# Fitting a nanobody to a DUF2750 protein

The nanobody covers a largely helical, hydrophobic surface on a DUF2750 domain-containing protein from Mycobacteriales. This surface joins a helix near the start of the target chain to a later, tryptophan-bearing helix and nearby loops. All structures and outcomes here come from computation, not from experiment.

Target sequence: MDETSAGAAAAAILDELVGPFYDADGVTGYLGLDGDDLARMVAAEQVIWVPLAGGTPVFPAWQFPDGRWVDERLLTVWQALRRAAEPWTAACWMCAPSADLDDQTAITYLTRGPRDPRRLDTVLARASEDGARWLQ

Starting nanobody: QVQLQESGGGLVQAGGSLRLSCVASGRTSSIIANVWFRQAPGKERKFVAAIIFGITFYAESVKGRFTISRDNAKNTVHLQMNSLKPEDTAVYYCHSIDGYNLDDYWGKGTQVTVSS

Backbone model:
């Protein structure tokens, strides 16, 4: 039986693909920041975020591996995508598996294996190519 | 800002096939997800299938019979419906979600009627 109603199904799919999320209080508590610091980081694309309906930002948990601040490789990819795309588009891109990345997401490809700068170059090249297509 | 238009509905006998299309126009570059819903008379709209960046999702009742696909060049989403049953009779709605403002967009619907 399908458990999702029409209004809930889209949110559930996005949550399954990109989530789970911290809200701002979760991130500030987790990282010892105040809310003004977090707001500046959102504005400067120094953290990965997506807006809920109404604009309130939430923060995908996968960016905070091992209790540390955002993985800089993921942030570099995020910033590249954000030049061409809205936050949800960029986040979904990072969470979608690709044959070009050995059927892994950009996240898994970069963070589950040796720290090899060629992997980041590969993801960034793909992001640039897709970004160029979005700007058409 | 986005307009959706469905086509391809109609009357078909059980066991037959139909292919629905949904064409998006307007500011379509902001669409992140495409979803099909259906509504039988007197019932709630129910999820049928979704596609996000090539990742597909299906309601259990349609798995193996329906296939969702997207043609990015034409801003068109398709729902191929095979092995149709009378229980599939409904108005089918195209739905999209915008990554810009999280507004959702709905088509007007297309009737699918499957006769015994």
């Amino acid at each position: 039986m399908d458990e999702t109603s029409a209004g809930a199904a889209a949110a559930a799919i996005l949550d399954e693909l990109v989530g789970p999320f911290y809200d701002a209080d979760g991130v500030t508590g987790y990282l010892g920041l105040d809310g003004d610091d977090l707001a500046r980081m959102v504005a400067a694309e120094q953290v990965i975020w997506v807006p809920l309906a109404g604009g309130t930002p939430v923060f995908p948990a996968w960016q905070f591996p091992d209790g540390r601040w955002v993985d800089e490789r993921l942030l570099t990819v995020w910033q590249a995508l954000r030049r061409a795309a809205e936050p949800w588009t960029a986040a979904c891109w990072m969470c979608a598996p690709s044959a070009d990345l050995d059927d892994q997401t950009a996240i898994t490809y970069l963070t589950r294996g040796p720290r090899d700068p060629r992997r980041l170059d590969t993801v960034l090249a793909r992001a640039s190519e897709d970004g160029a297509r979005w700007l058409q | 800002q986005v307009q959706l238009q469905e086509s391809g509905g109609g009357l078909v006998q059980a066991g037959g096939s139909l292919r629905l299309s949904c064409v998006a126009s307007g500011r379509t570059s902001s669409i992140i997800a495409n979803v099909w819903f259906r509504q039988a008379p007197g019932k709630e709209r129910k999820f049928v299938a979704a596609i996000i960046f090539g990742i597909t999702f299906y309601a259990e009742s349609v798995k193996g019979r329906f296939t969702i696909s997207r043609d990015n060049a034409k801003n068109t989403v398709h729902l191929q419906m095979n092995s149709l049953k009378p229980e599939d009779t409904a108005v089918y709605y195209c739905h999209s979600i915008d990554g810009y403002n999280l507004d959702d967009y709905w088509g007007k619907g297309t009737q699918v009627t499957v006769s015994s």

Both chains are numbered sequentially, with no antibody numbering scheme. Every change is in the nanobody, and each mutant is built from and compared with the current lead, the best design so far.

## Y100W

Problem: Tyr100 in CDR3 rests against target Glu86. Should Y100W go forward, judging by predicted affinity?

Solution: It is optional, as predicted binding is about the same, and the lead keeps tyrosine. Tryptophan holds on to Glu86 and also reaches target Pro87, but covering more of this loop apparently earns little.

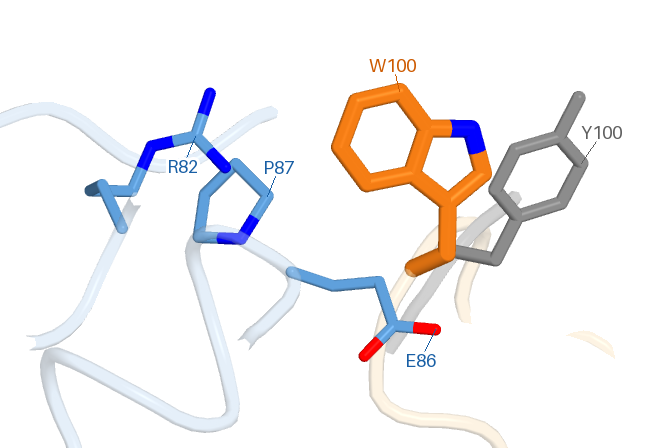
Y100W beside target Glu86 and Pro87, with the old side chain gray, the new one orange and target residues blue. Dashes in these pictures mark polar contacts in a single prediction; the text goes by what most predictions agree on, which may be fewer bonds.

## S30T, I32V and F53W

Problem: In CDR1, Ser30 grazes target Glu86 and Ile32 meets target Trp88 and Thr89. Phe53 in CDR2 lies against target Cys92, Trp93 and Trp134. Do S30T, I32V and F53W improve predicted binding?

Solution: No, they make it worse and are dropped. The mutant cannot be placed reliably on the target, so its contacts are unknown and no single change can be blamed.

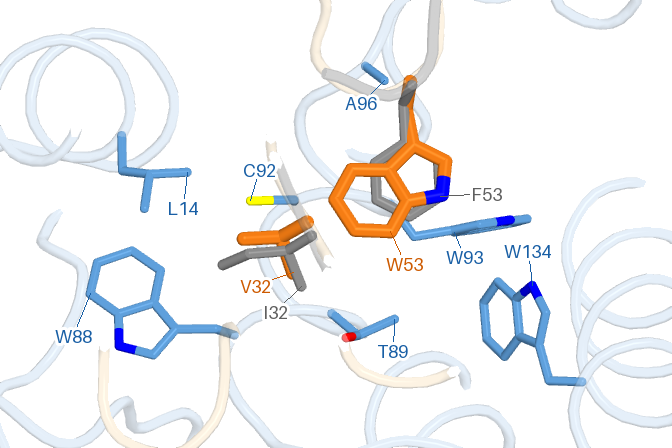
F53W and I32V with target Trp88, Thr89, Cys92, Trp93 and Trp134.

## A33L

Problem: Ala33 in CDR1 has no lasting contact with the target. True or false: A33L would outperform the current lead in predicted binding.

Solution: True, by a wide margin, and it becomes the lead. Leucine reaches Ala10 and Ile13 on the target's first helix, probably filling a hydrophobic gap that alanine leaves open. The gain comes even though nanobody Ile52 loses target Ile13 and Phe53 loses target Trp134.

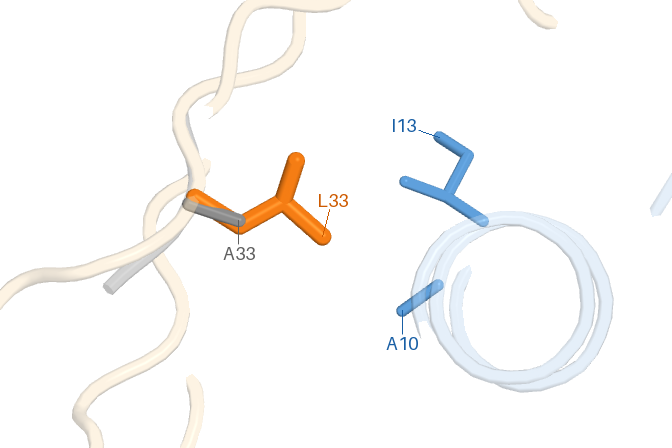
A33L with target Ala10 and Ile13.

## F53M, I55A and A59S

Problem: In CDR2, Phe53 now contacts target Cys92, Trp93 and Ala96, Ile55 contacts target Ala96 and Pro97, and Ala59 brushes target Met1. Do the predictions recommend F53M, I55A and A59S?

Solution: No, the set seems to undermine binding and is discarded. Methionine keeps the old partners and adds target Trp134, while serine still brushes Met1. Ala55 only skims target Leu17 and Pro97. Lost packing there may contribute, but the three effects cannot be separated.

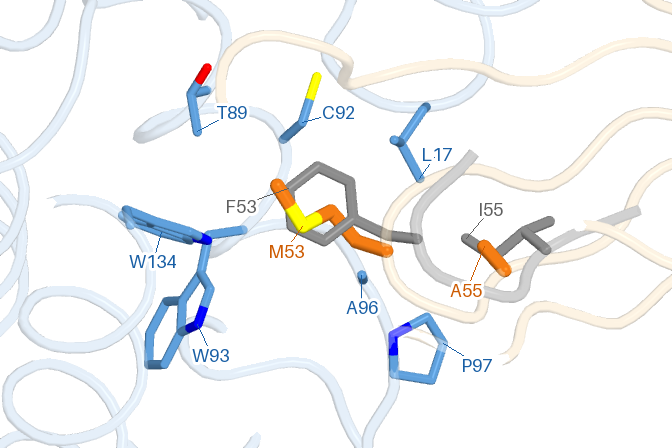
F53M and I55A with target Cys92, Trp93, Ala96, Pro97 and Trp134.

## I32V

Problem: In the current lead, Ile32 sits against target Thr89. Does I32V alone improve modelled binding?

Solution: No, it weakens it, so isoleucine stays. Valine touches target Thr89 and Cys92, while Phe53 gains target Trp134 and Ile55 gains target Leu17. These added contacts do not explain the loss, though the shorter side chain may fill its space less well.

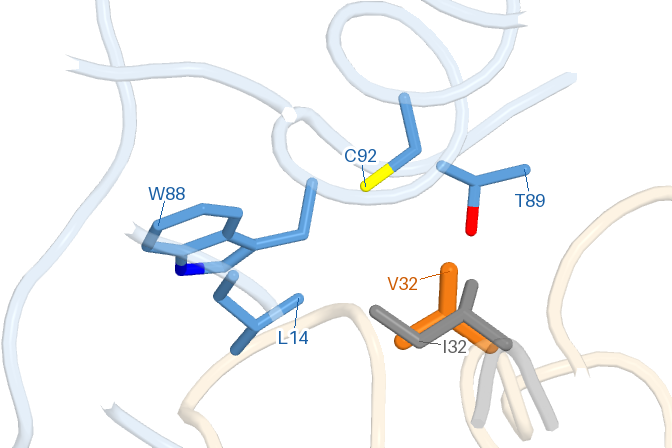
I32V with target Trp88, Thr89 and Cys92.

## H95L

Problem: His95, at the base of CDR3, only just reaches target Ala6. True or false: H95L is expected to bind better than the current lead.

Solution: False, the two are predicted to tie, and histidine remains. Leucine is just as marginal against Ala6, so its greater hydrophobicity probably finds little to work on.

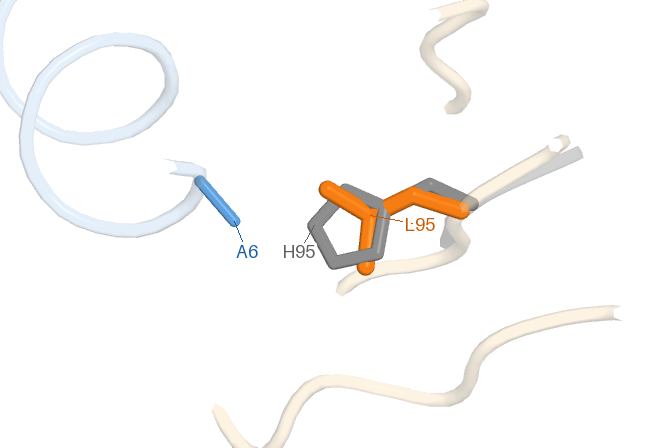
H95L near target Ala6.

## L102Y

Problem: Leu102 in CDR3 nestles against target Leu14 and Trp88. Should L102Y be taken forward on predicted affinity?

Solution: No, it seems to damage binding severely and is rejected. Tyrosine touches the same residues, so the contacts alone give no explanation. Its rigid ring and polar hydroxyl may fit poorly in a hydrophobic site that accommodates leucine.

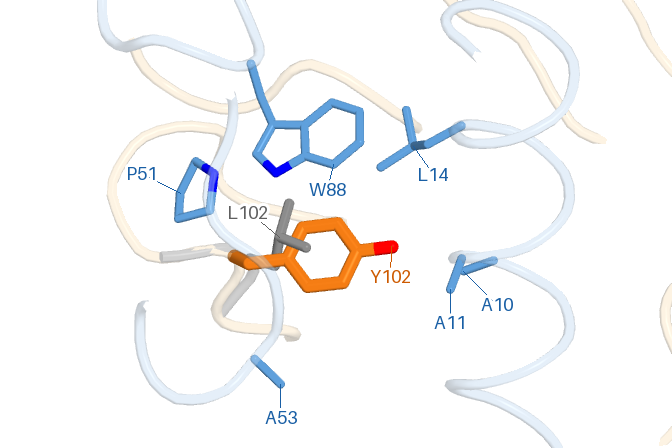
L102Y with target Ala10, Leu14, Pro51 and Trp88.

## G99S

Problem: Gly99 in CDR3 lightly touches target Glu86, Trp88 and Thr89. Does G99S improve predicted binding?

Solution: Yes, and this mutant takes the lead. Serine makes the same faint contacts and Ile52 loses target Cys92, so new packing does not account for the gain. One possibility is that serine steadies the loop, being less flexible than glycine yet still small.

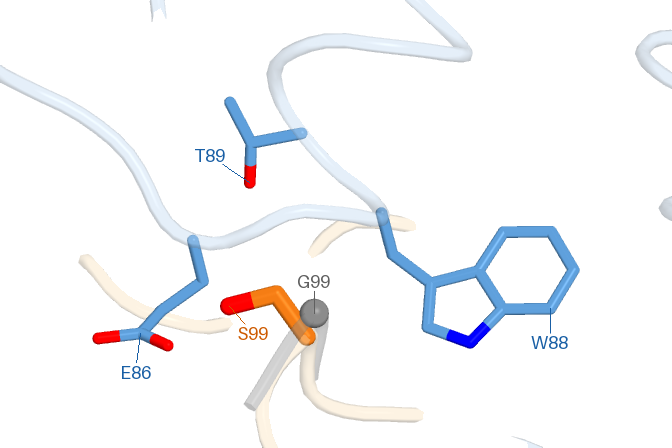
G99S with target Glu86, Trp88 and Thr89.

## I55Y

Problem: Ile55 in CDR2 leans on target Ala96 and Pro97. True or false: I55Y would beat the current lead in modelled binding.

Solution: False, it falls far behind and is dropped. Tyrosine keeps Pro97 but trades Ala96 for target Leu17. Nanobody Phe47, Ile52 and Phe53 gain target Ala9, Cys92 and Trp134, respectively. The bulky ring may shift CDR2 into a poorer fit despite these additions.

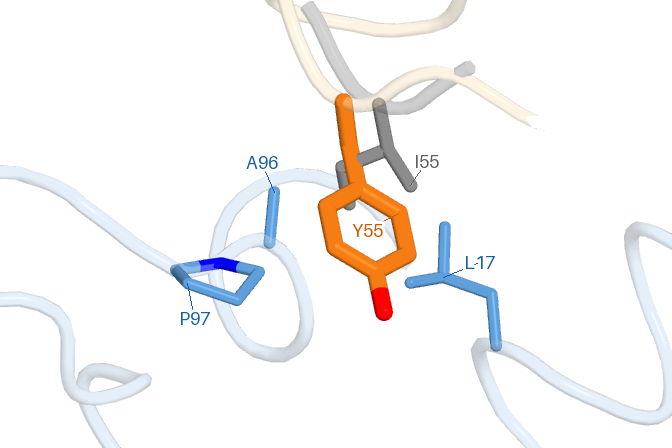
I55Y with target Leu17, Ala96 and Pro97.

## I97V

Problem: Ile97 in CDR3 presses on target Ala10. Does predicted affinity argue for adopting I97V?

Solution: It is optional, since binding seems unaffected, and the lead is unchanged. Valine scarcely reaches Ala10, while Phe57 picks up target Met1 and Ile55 lets go of target Pro97. Isoleucine's extra carbon appears to contribute little.

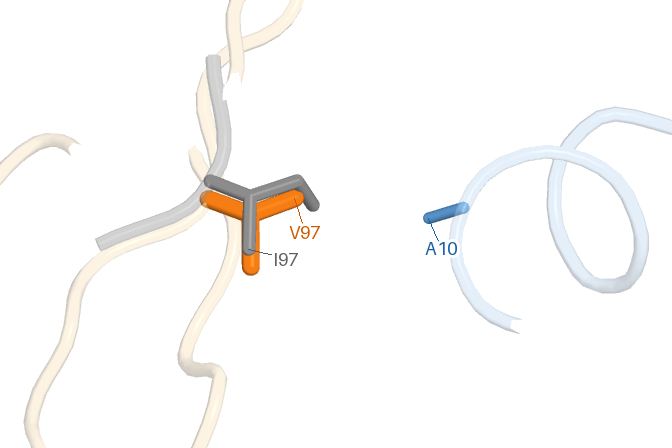
I97V near target Ala10.

## I32L, I55V and I97V

Problem: Ile32 contacts target Trp88 and Thr89, Ile55 contacts target Ala96 and Pro97, and Ile97 contacts target Ala10. Do I32L, I55V and I97V together improve computed binding?

Solution: Yes, and all three enter the lead. Leu32 lies against target Trp88 and Cys92, Val55 keeps Ala96, and Val97 grazes Ala10. Ile52, Phe53 and Ala59 gain target Cys92, Trp134 and Asp2, respectively. Reshaping these hydrophobic side chains may seat the loops better. I97V alone is neutral, which hints at the other two changes, but neither is isolated.

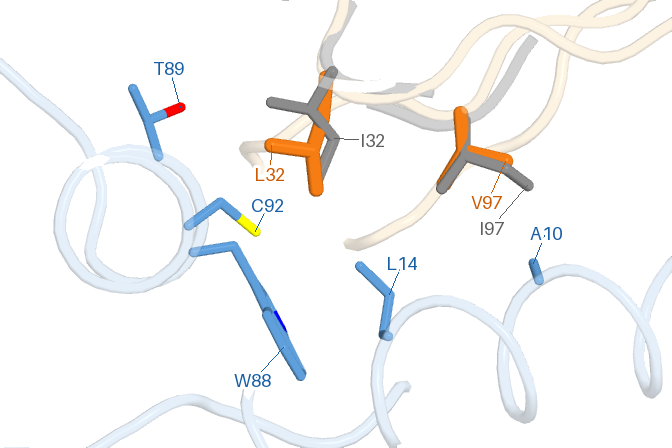
I32L and I97V with target Ala10, Trp88, Thr89 and Cys92.

## A50Y, V55I and N101S

Problem: In CDR2, Ala50 skims target Ile13 and Val55 rests on target Ala96. Asn101 in CDR3 brushes target Ala53. True or false: A50Y, V55I and N101S would raise predicted affinity.

Solution: False, it drops sharply and the lead stands. Tyr50 packs against Ile13, Ile55 spans target Leu17, Ala96 and Pro97, and Ser101 has no stable contact. Meanwhile Phe57 loses target Ile13 and Glu16, and Leu32 loses target Trp88. Tyrosine may crowd out Phe57, though it is not tested alone.

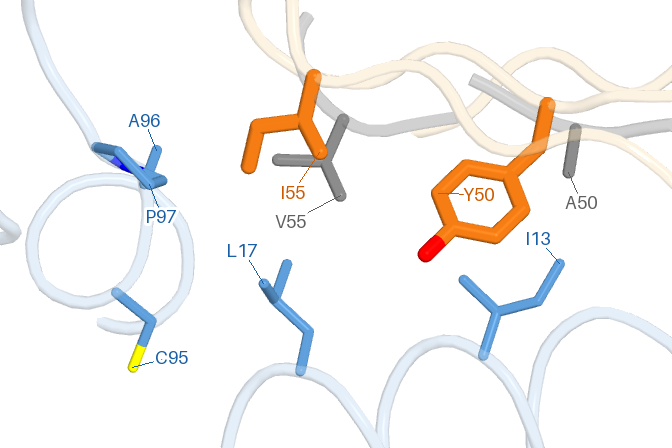
V55I and A50Y with target Ile13, Leu17, Ala96 and Pro97.

## F53L, G54T and S99G

Problem: Phe53 covers target Thr89, Cys92, Trp93 and Trp134, neighboring Gly54 has no steady partner, and Ser99 grazes target Glu86, Trp88 and Thr89. Do the predictions support F53L, G54T and S99G?

Solution: No, binding seems to suffer, and none is kept. Leu53 contacts target Cys92, Trp93 and Ala96, giving up Thr89 and Trp134. Thr54 hydrogen-bonds to the backbone of target Pro97, and Gly99 touches as lightly as serine. Undoing the helpful G99S and removing the aromatic ring could both outweigh the new bond.

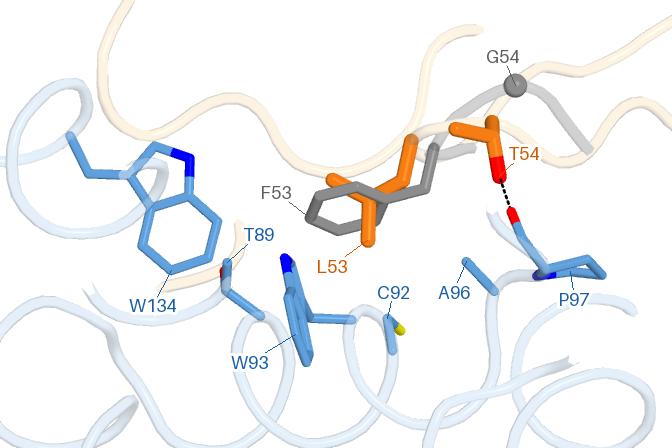
F53L and G54T with target Cys92, Trp93, Ala96, Pro97 and Trp134.

## Y100E

Problem: Tyr100 still lies against target Glu86. Does Y100E improve predicted binding?

Solution: No, it is roughly neutral, and tyrosine stays. Glutamate puts a negative charge near Glu86, while Ala59 loses target Asp2 and Leu102 loses target Leu14. Tolerance of both tryptophan and glutamate suggests an exposed position where water softens the repulsion.

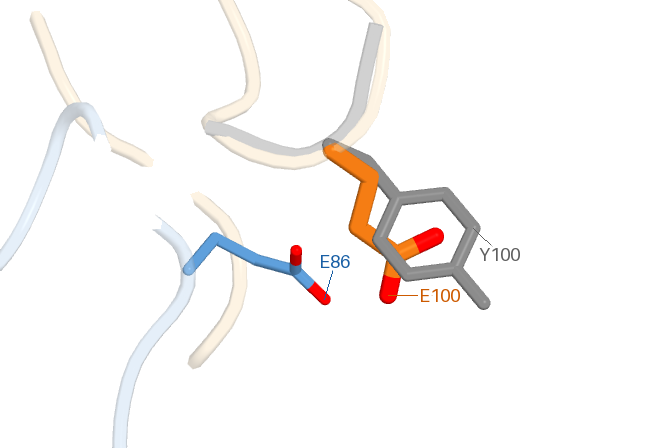
Y100E beside target Glu86.

## S99Y

Problem: Ser99 sits just within reach of target Glu86, Trp88 and Thr89. True or false: S99Y would outdo the current lead in computed binding.

Solution: False, it does far worse, so serine is retained. Tyrosine packs against Glu86 and Ala50 gains target Ile13, but Leu102 loses Trp88 and Ala59 loses target Asp2. A site with room for serine may be unable to take a ring without displacing CDR3.

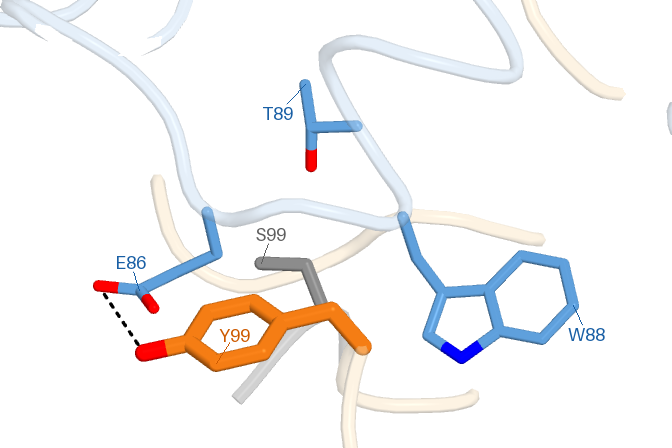
S99Y with target Glu86, Trp88 and Thr89.

## L102A

Problem: Leu102 bridges target Leu14 and Trp88. Should L102A advance, going by predicted affinity?

Solution: No, it seems to weaken binding and is set aside. Alanine makes no consistent contact, and Leu32 gaining target Thr89 does not compensate. With tyrosine also unfavorable, this site appears to want a medium-sized aliphatic side chain.

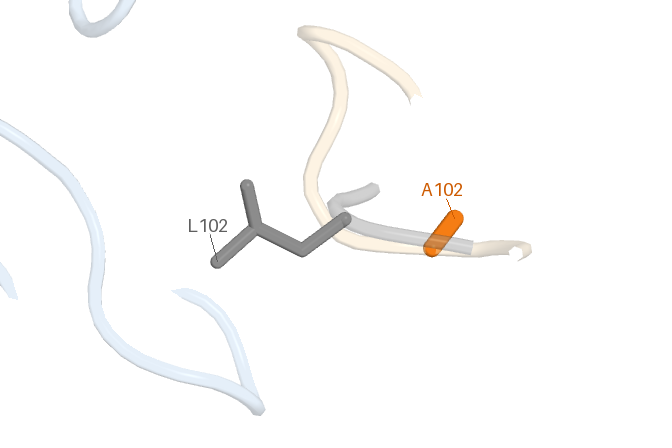
L102A, with the old binder laid onto the new pose and no target residue close enough to draw.

## F53L, F57I and Y100T

Problem: Phe53 contacts target Thr89, Cys92, Trp93 and Trp134, Phe57 in CDR2 contacts target Ile13 and Glu16, and Tyr100 contacts target Glu86. Do F53L, F57I and Y100T improve modelled binding?

Solution: No, they reduce it, and the lead holds. Leu53 keeps only Cys92 and Trp93, Ile57 keeps only Ile13, and Thr100 hardly reaches Glu86. Since position 100 tolerates other changes, the lost CDR2 rings are the likelier cause, though this is not isolated.

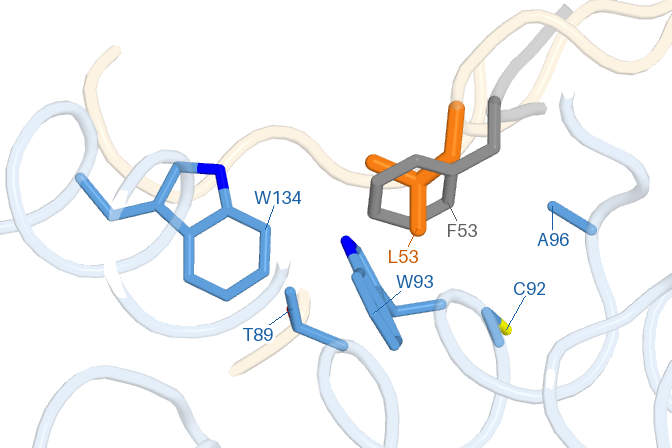
F53L with target Thr89, Cys92, Trp93 and Trp134.

## F57Y

Problem: Phe57 lies across target Ile13 and Glu16. True or false: F57Y would surpass the current lead in predicted binding.

Solution: False, they come out about level, and phenylalanine stays. Tyrosine preserves both contacts, although Ala59 loses target Asp2. The ring probably does the work, with the hydroxyl adding little.

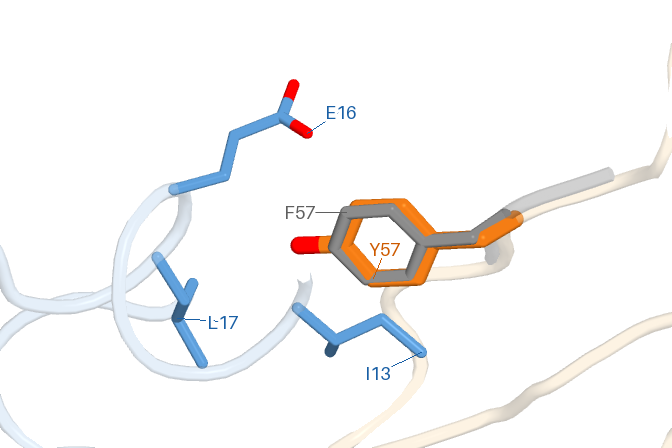
F57Y with target Ile13, Glu16 and Leu17.

## What this target wants from a binder

The best design carries I32L, A33L, I55V, I97V and G99S. It is predicted to bind far better than the starting nanobody, with a confidently modelled interface.

Final nanobody: QVQLQESGGGLVQAGGSLRLSCVASGRTSSILLNVWFRQAPGKERKFVAAIIFGVTFYAESVKGRFTISRDNAKNTVHLQMNSLKPEDTAVYYCHSVDSYNLDDYWGKGTQVTVSS

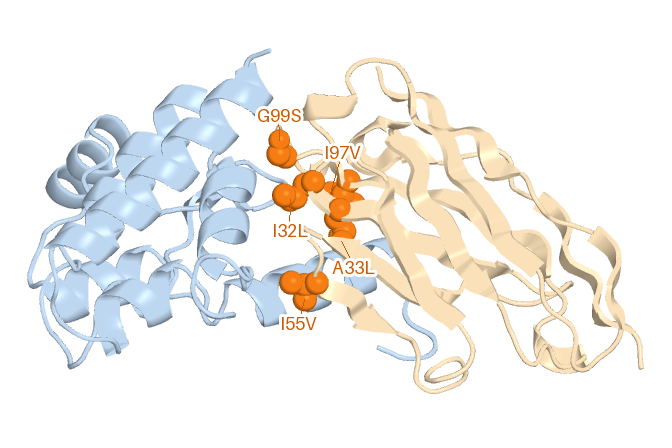
The whole final complex, with the target pale blue, the binder pale orange and side chains that differ from the start as orange spheres.

The predictions favor well-fitted hydrophobic side chains against both target helices. On the first, Leu33 covers target Ala10 and Ile13 and gives the largest predicted gain. Framework Phe37, Phe47 and Trp106 cover the stretch from target Met1 to Ile13, and an aromatic ring at position 57 meets target Ile13 and Glu16. At the edge, nanobody Lys46 forms a salt bridge with target Glu3, and Glu60 makes a backbone hydrogen bond with target Asp2.

Around the later helix, the models favor Leu102 between target Leu14 and Trp88, Leu32 against target Trp88 and Cys92, and Val55 on target Ala96, the last two supported only as part of a set. Phe53 beside target Trp93 and Trp134 seems worth keeping, although its replacements all come with other changes. Position 99 prefers a small serine, while 95, 97 and 100 tolerate the single changes tried.

The predictions argue against tyrosine at 55, 99 or 102, probably against it at 50, and against shrinking 32 to valine or 102 to alanine. Additional contacts appear to help only when the side chain fits the space available.